# Antibody substitutions against a peptidase S26 domain-containing protein

The target is a peptidase S26 domain-containing protein from Candidatus Woykebacteria.

Target sequence: MWFPFSRYKVVGHSMEPTFRDGDPLWVNRLSYLFSSPKLDDIVTIQLQGQRGKVLLKKIKKVTKDSKYFVEGLNKTDSYDSRHFGPIDKNKILGKVIKKY

Starting antibody Fv, numbered sequentially along each chain: VH: EVQLQESGPSLVKPSQTLSLTCSVTGDSITNQYWSWIRKFPGNKLEYMGYISGKGDTLYHPSLKSRISITRDTSKNQYYLQLNSVTTEDTATYYCASDSDYVWGAGTTVTVSS VL: DIVLTQSPATLSVTPGDSVSLSCRASQSINRMLHWYQQKSHESPRLLIKYATTRDSGIPSRFSGSGSGTDFTLSINSVETEDFGMYFCQQEYTDLWTFGGGTKLEIK

Co-folded model of the target and the binder:
């Protein structure tokens, strides 16, 4: 049986010091099939379809209209919802389970 | 609709601990960040800190040695504890939802001998 | 700390006048600026979020503009219920900071 998780390598510094550039992570891409993303989940997102970079962010807010305000942990070095606004669920690719 | 209500004493003596309760209805306190904010005489507002949906806290640096924000998820309540108060802690204290920007009615606390 | 400077401290106006209230941030906060109204003996009421978006139920005579460091709350044709304090608040950082307020009072 294959693992239900995918691997993700952290790119950039927006999640420092918790997640450093190059850190390998396990991401569950199936977490949100039957449940919604939740506050404080660490997620992978993709803003520009399949061609866009995959970013690692934390869900800071869940709005009443089920949009997600996401932020990097390193707020001074993060391009996040403070710049592009809350995002739809379909921009959220999966939930980070752990660093390995 | 999220609603918040503060409760606690209106008078506290210097050097004592100020303890306030915020009762939340309309949402689980695990679903948002929740804060304490105070308004001093003269209309200055100070964000005192928050408690996250997972229970992590962040405090204003000027208060970090004296402040504690805790919660009880079974009661859907969160709490402010401010130790070693002085007359400078006289203020109206608000609890607030950081996602909905809804504030409680506020409770005025006077620190006086 | 991000300092928010509101001006003027007091505006004295007659109902029907149109007014603009200024909030200036000490560094860019993008659009992470909110406006509140607080009347005597009431808690703050959110008017405008993210610089320009009226909260649900807020009359259209209230509008917000600006981004970066300079923000404006406009009230078109002030009504008698509009008198009170107005605060700006930034949410660019985890520790919110507030402006000193503008008192809107009847002339």
């Amino acid at each position: 049986m294959w693992f239900p998780f995918s691997r993700y390598k952290v790119v950039g510094h927006s999640m420092e010091p918790t997640f450093r550039d190059g850190d390998p992570l396990w991401v569950n891409r199936l977490s949100y099939l039957f449940s919604s993303p939740k506050l404080d989940d660490i997620v992978t997102i993709q803003l520009q379809g399949q061609r866009g970079k995959v970013l690692l962010k934390k869900i800071k807010k869940v709005t009443k209209d089920s949009k997600y305000f996401v932020e990097g942990l390193n707020k001074t070095d993060s391009y996040d919802s403070r710049h592009f606004g809350p995002i739809d669920k379909n921009k959220i690719l999966g939930k980070v389970i752990k660093k390995y | 609709e999220v609603q918040l209500q503060e409760s606690g004493p209106s008078l506290v003596k210097p050097s004592q601990t100020l303890s306030l309760t915020c009762s939340v209805t309309g949402d689980s306190i695990t679903n948002q960040y929740w804060s304490w904010i105070r308004k001093f005489p003269g209309n200055k507002l100070e964000y005192m800190g928050y408690i996250s949906g997972k229970g992590d806290t962040l405090y204003h640096p000027s208060l970090k040695s004296r402040i504690s924000i805790t919660r009880d998820t079974s009661k859907n309540q969160y709490y402010l504890q401010l130790n070693s108060v002085t007359t400078e802690d006289t203020a109206t204290y608000y609890c607030a939802s950081d996602s909905d920007y809804v504030w409680g009615a506020g409770t005025t606390v006077t620190v006086s001998s | 700390d991000i300092v928010l400077t509101q001006s003027p401290a007091t505006l004295s106006v007659t109902p029907g006048d149109s007014v603009s209230l200024s909030c200036r941030a000490s560094q860019s906060i993008n659009r992470m600026l909110h406006w509140y109204q607080q009347k005597s003996h009431e808690s703050p009421r959110l008017l405008i979020k993210y610089a320009t978006t009226r909260d649900s139920g807020i009359p259209s005579r209230f509008s917000g503009s600006g981004s970066g460091t300079d923000f404006t709350l406009s009230i078109n044709s002030v009504e008698t219920e509009d008198f009170g304090m107005y605060f700006c608040q930034q949410e660019y950082t985890d520790l919110w900071t507030f402006g000193g307020g503008t008192k809107l009072e009847i002339k």

All structures and binding effects here are model predictions, not experimental findings.

## Around target Lys61

The first candidate changes VH aspartate 100 to glutamate, VH tyrosine 101 to asparagine and VL tyrosine 50 to arginine. Asp100 grazes target Lys64, both tyrosines hydrogen-bond to Lys61, and Tyr50 also lies against Phe69. Could you say whether this combination is favourable?

Result: No, it is predicted to be strongly unfavourable, with no reliable pose. Replacing two partners of Lys61 and bringing positive charge near it may hurt, but the three effects cannot be separated.

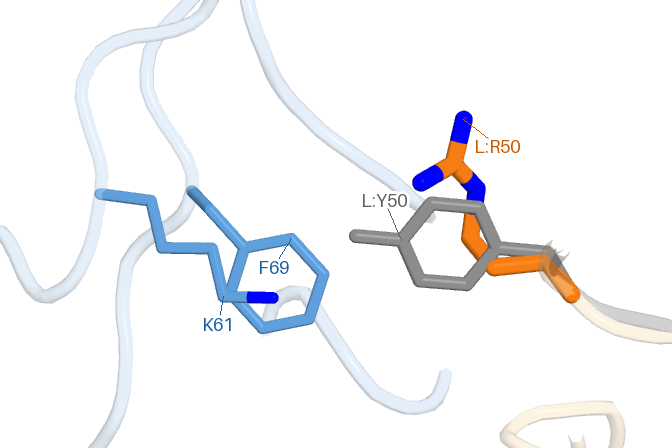
VL tyrosine 50 to arginine, overlaid on the earlier pose beside target Lys61 and Phe69, with the old side chain gray, the new orange and target residues blue. Here and below, any dashes link polar atoms that lie close in one sampled model; some don't hold up in repeat predictions, and the text doesn't count them.

## CDR-L1 and CDR-H1

VL Asn30 hydrogen-bonds to target His83 and the Arg82 backbone. Would changing asparagine 30 to methionine outcompete the running best?

Result: Plausibly not; they look evenly matched. Methionine rests against His83, perhaps making up for the lost hydrogen bonds.

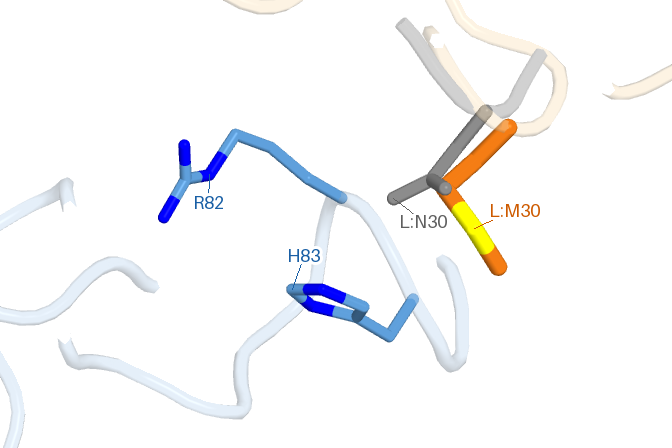
VL asparagine 30 to methionine, with target Arg82 and His83.

VL Met32 nestles against target Phe69 and Arg82. If we change methionine 32 to alanine, should we expect improvement?

Result: No, expect a large decline. No dependable pose emerges, probably because a methyl group cannot fill this space.

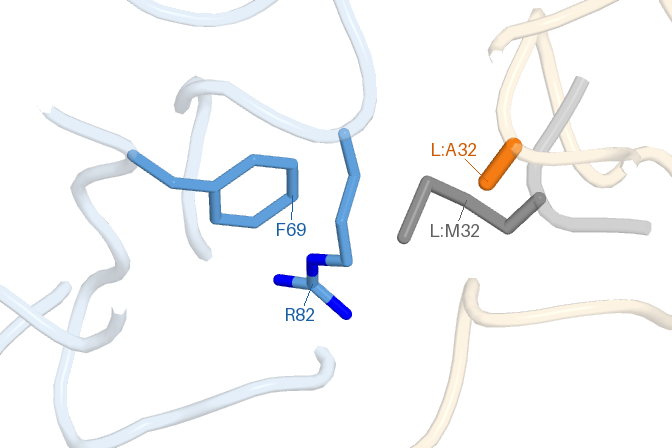
VL methionine 32 to alanine, with target Phe69 and Arg82.

VH Tyr33 lies against target Leu39, Asp40 and Lys60 and hydrogen-bonds to Asp40 and Lys58. Good or bad for binding: tyrosine 33 to phenylalanine?

Result: Very bad, by prediction, with no trustworthy pose. Only the hydroxyl is removed, which suggests that its hydrogen bonding matters greatly.

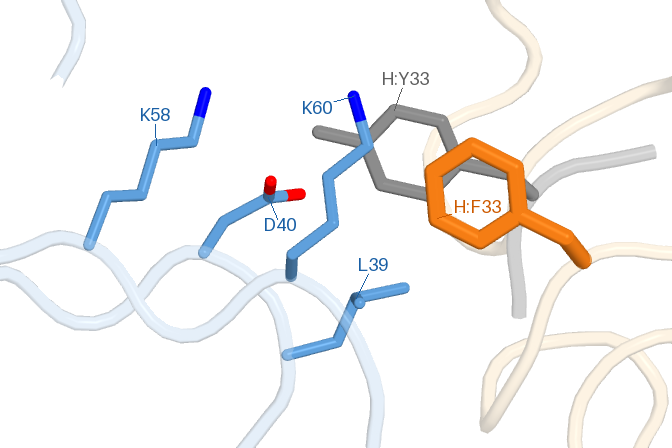
VH tyrosine 33 to phenylalanine, with target Leu39, Asp40, Lys58 and Lys60.

## The CDR3 loops

VL Thr93 has no steady target contact. Which binds more tightly, the threonine 93 to leucine candidate or the running best?

Result: The candidate is predicted to, and becomes the running best. Leucine only brushes target Lys75, and VL Asp94 stops packing against that lysine. The VH Gly53 and Lys54 backbones gain hydrogen bonds to target Asp40, so the benefit may be indirect.

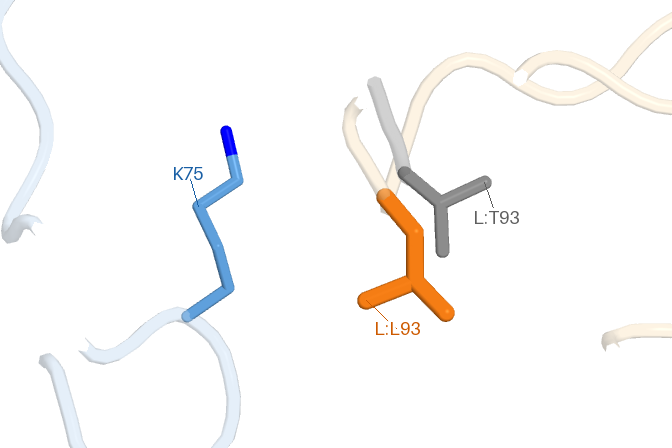
VL threonine 93 to leucine, with target Lys75.

VH Ser99 lightly touches target Lys61. Is serine 99 to asparagine a favourable change?

Result: No, here it is predicted to be highly unfavourable. No reliable pose is found, and the contacts do not explain why.

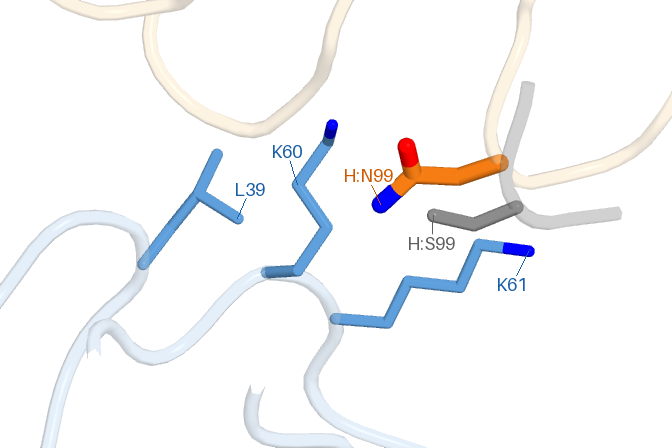
VH serine 99 to asparagine, with target Leu39, Lys60 and Lys61.

VH Asp98 also grazes target Lys61. Would aspartate 98 to asparagine outcompete the running best?

Result: Yes, plausibly it would, and it is carried forward. The residue now hydrogen-bonds to Lys61 through its backbone. Removing the charge may let the loop settle differently.

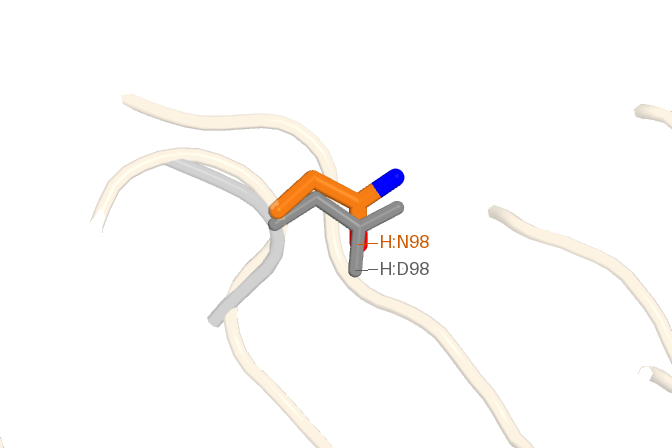
VH aspartate 98 to asparagine, with no target residue close enough to draw.

## Around target Arg82

VL Met32 still meets target Phe69 and Arg82. Should we expect improvement from methionine 32 to isoleucine?

Result: No, expect no meaningful change; methionine stays. Isoleucine loses Phe69 but keeps Arg82. Given the alanine outcome, enough hydrophobic bulk to reach Arg82 seems to be the requirement.

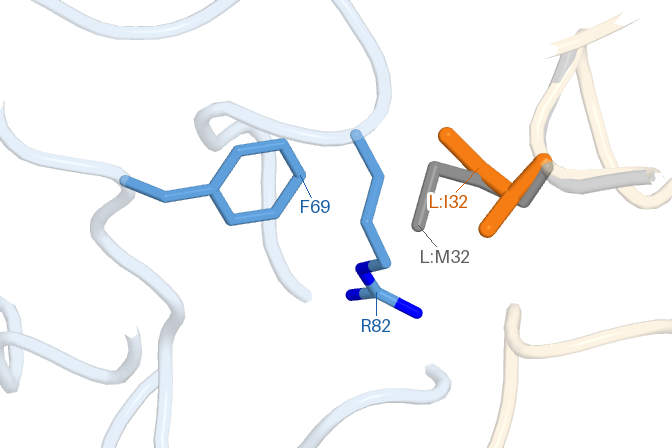
VL methionine 32 to isoleucine, with target Phe69 and Arg82.

VL Tyr92 lies against target Arg82 and His83, hydrogen-bonding to His83 and, through its backbone, to Arg82. Good or bad for binding: tyrosine 92 to leucine?

Result: Bad, in the model. Leucine merely skims Arg82, and the VH backbone bonds to target Asp40 disappear, although VL Asn30 regains its bond to His83. A broad, polar aromatic side chain probably suits this surface better.

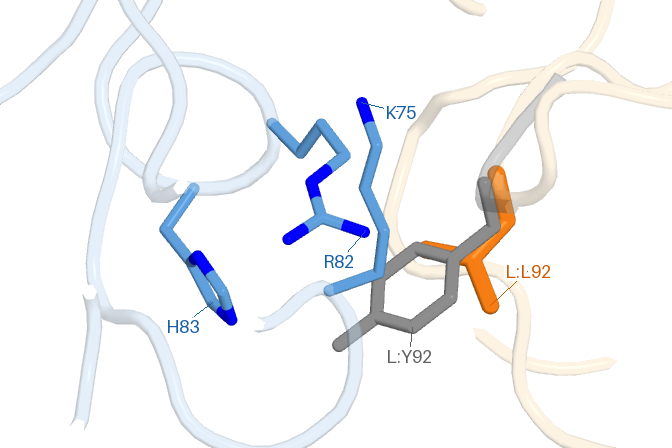
VL tyrosine 92 to leucine, with target Lys75, Arg82 and His83.

## Around target Asp40

VH Tyr33 now hydrogen-bonds only to target Asp40, while still contacting Leu39 and Lys60. Which binds more tightly, the tyrosine 33 to serine candidate or the running best?

Result: The running best, by a wide predicted margin. Serine makes no steady contact, and the VH backbone bonds to Asp40 vanish. A hydroxyl apparently needs the ring's reach.

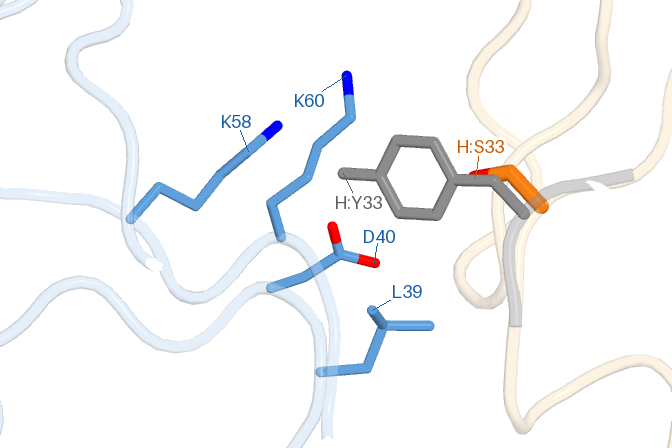
VH tyrosine 33 to serine, with target Leu39, Asp40, Lys58 and Lys60.

With those same tyrosine contacts at stake, is VH tyrosine 33 to proline favourable?

Result: No, it is predicted to be much worse. Proline, lacking both aromatic ring and hydroxyl, makes no lasting contact, and the pose shifts. VH Lys54 gains a salt bridge to target Asp40, but backbone bonds to Asp40 and Arg82 are lost.

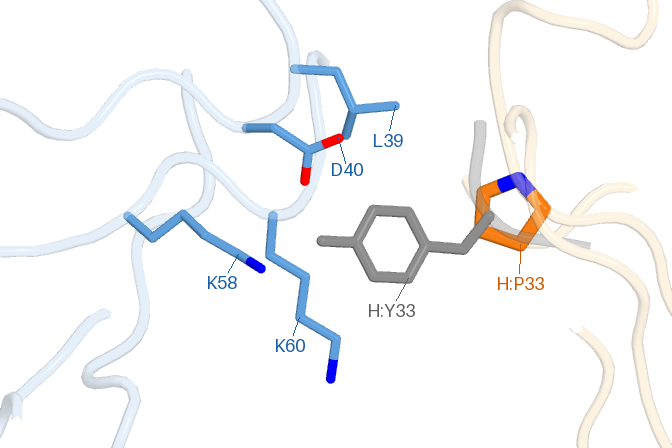
VH tyrosine 33 to proline, with target Leu39, Asp40, Lys58 and Lys60.

## Across both chains

This candidate changes VH isoleucine 29 to leucine, VH serine 99 to asparagine and VL asparagine 30 to phenylalanine. Ile29 has no steady contact, Ser99 grazes target Lys61, and Asn30 now only brushes Arg82 and His83. Would it outcompete the running best?

Result: Yes, plausibly, and all three are carried forward. Asn99 presses against Lys61 and hydrogen-bonds to the target Val62 backbone, Phe30 meets His83, and Leu29 stays out of contact. No single substitution can take the credit. Asn99 fared badly earlier, so its effect may depend on companions such as VH Asn98.

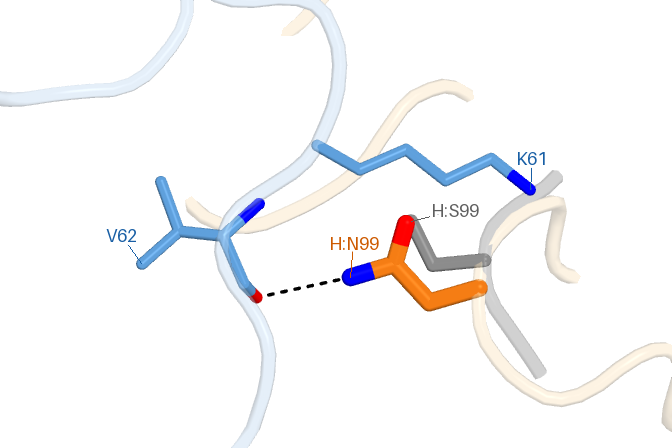
VH serine 99 to asparagine, with target Lys61 and Val62.

VH Asp100 now makes no steady target contact. Should we expect improvement from aspartate 100 to histidine?

Result: No, expect a steep decline. Histidine reaches target Lys64 and VH Tyr33 regains its bond to Lys58, but the VH backbone bonds to Asp40 go. Losing negative charge near a lysine-rich surface may contribute.

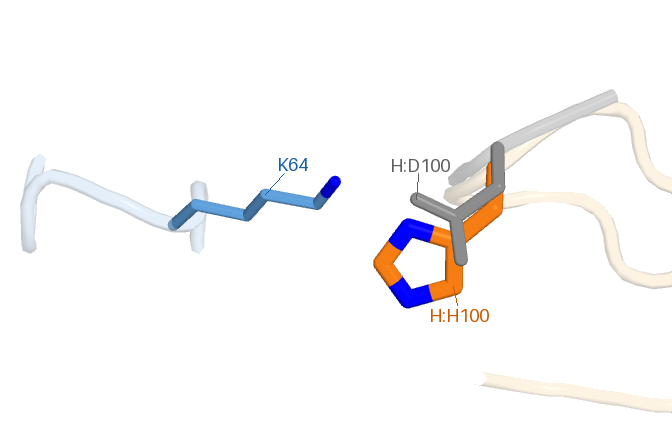
VH aspartate 100 to histidine, with target Lys64.

VL Phe30 rests against target His83. Good or bad for binding: phenylalanine 30 to glutamine?

Result: Neither, by prediction, so phenylalanine stays. Glutamine also contacts His83, suggesting that this position accepts polar and nonpolar side chains.

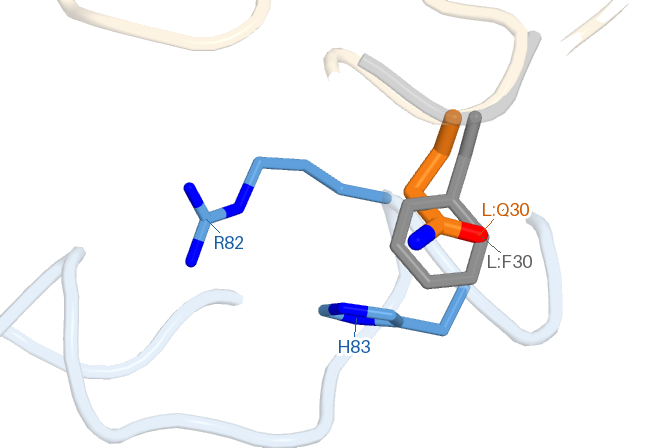
VL phenylalanine 30 to glutamine, with target Arg82 and His83.

Consider VH tyrosine 33 to aspartate, VH asparagine 98 to glutamate and VL tyrosine 50 to leucine together. Tyr33 contacts target Leu39, Asp40 and Lys60, the Asn98 backbone and Tyr50 hydrogen-bond to Lys61, and Tyr50 touches Phe69. Which binds more tightly, this candidate or the running best?

Result: The running best is strongly favoured in the model; the candidate has no reliable pose. Aspartate could repel target Asp40, though any of the substitutions may contribute.

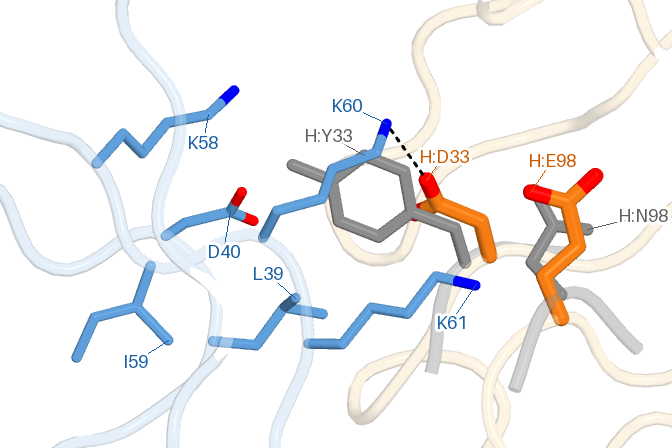
VH tyrosine 33 to aspartate and asparagine 98 to glutamate, with target Leu39, Asp40, Lys58, Ile59, Lys60 and Lys61.

## The whole interface

The best design carries VH Leu29, Asn98 and Asn99 with VL Phe30 and Leu93, and is predicted to bind far better than the start.

Final sequence: VH: EVQLQESGPSLVKPSQTLSLTCSVTGDSLTNQYWSWIRKFPGNKLEYMGYISGKGDTLYHPSLKSRISITRDTSKNQYYLQLNSVTTEDTATYYCASNNDYVWGAGTTVTVSS VL: DIVLTQSPATLSVTPGDSVSLSCRASQSIFRMLHWYQQKSHESPRLLIKYATTRDSGIPSRFSGSGSGTDFTLSINSVETEDFGMYFCQQEYLDLWTFGGGTKLEIK

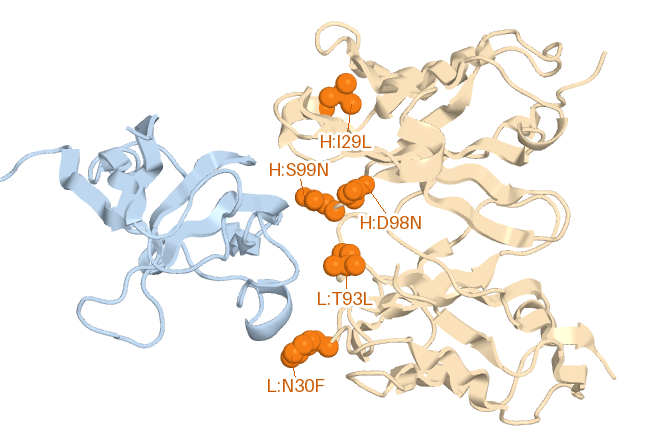
The final complex, with the target pale blue, the binder pale orange and changed side chains as orange spheres.

At target Asp40, the predictions favour VH Tyr33, with both ring and hydroxyl, supported by the VH Gly53 and Lys54 backbones. Target Lys61 is held by VH Tyr101, VL Tyr50, VL Glu91 and the VH Asn98 backbone, with VH Asn99 alongside, while VL Asp94 pairs with target Lys60 and Lys75. At target Arg82 and His83, the favoured arrangement is VL Tyr92 plus a sizeable hydrophobic side chain at VL 32; VL 30 is permissive, and leucine is preferred to threonine at VL 93.

The predictions argue against replacing VH Tyr33 or VL Tyr92, shrinking VL 32 to alanine, placing histidine at VH 100, or introducing VH Asn99 without its accompanying changes.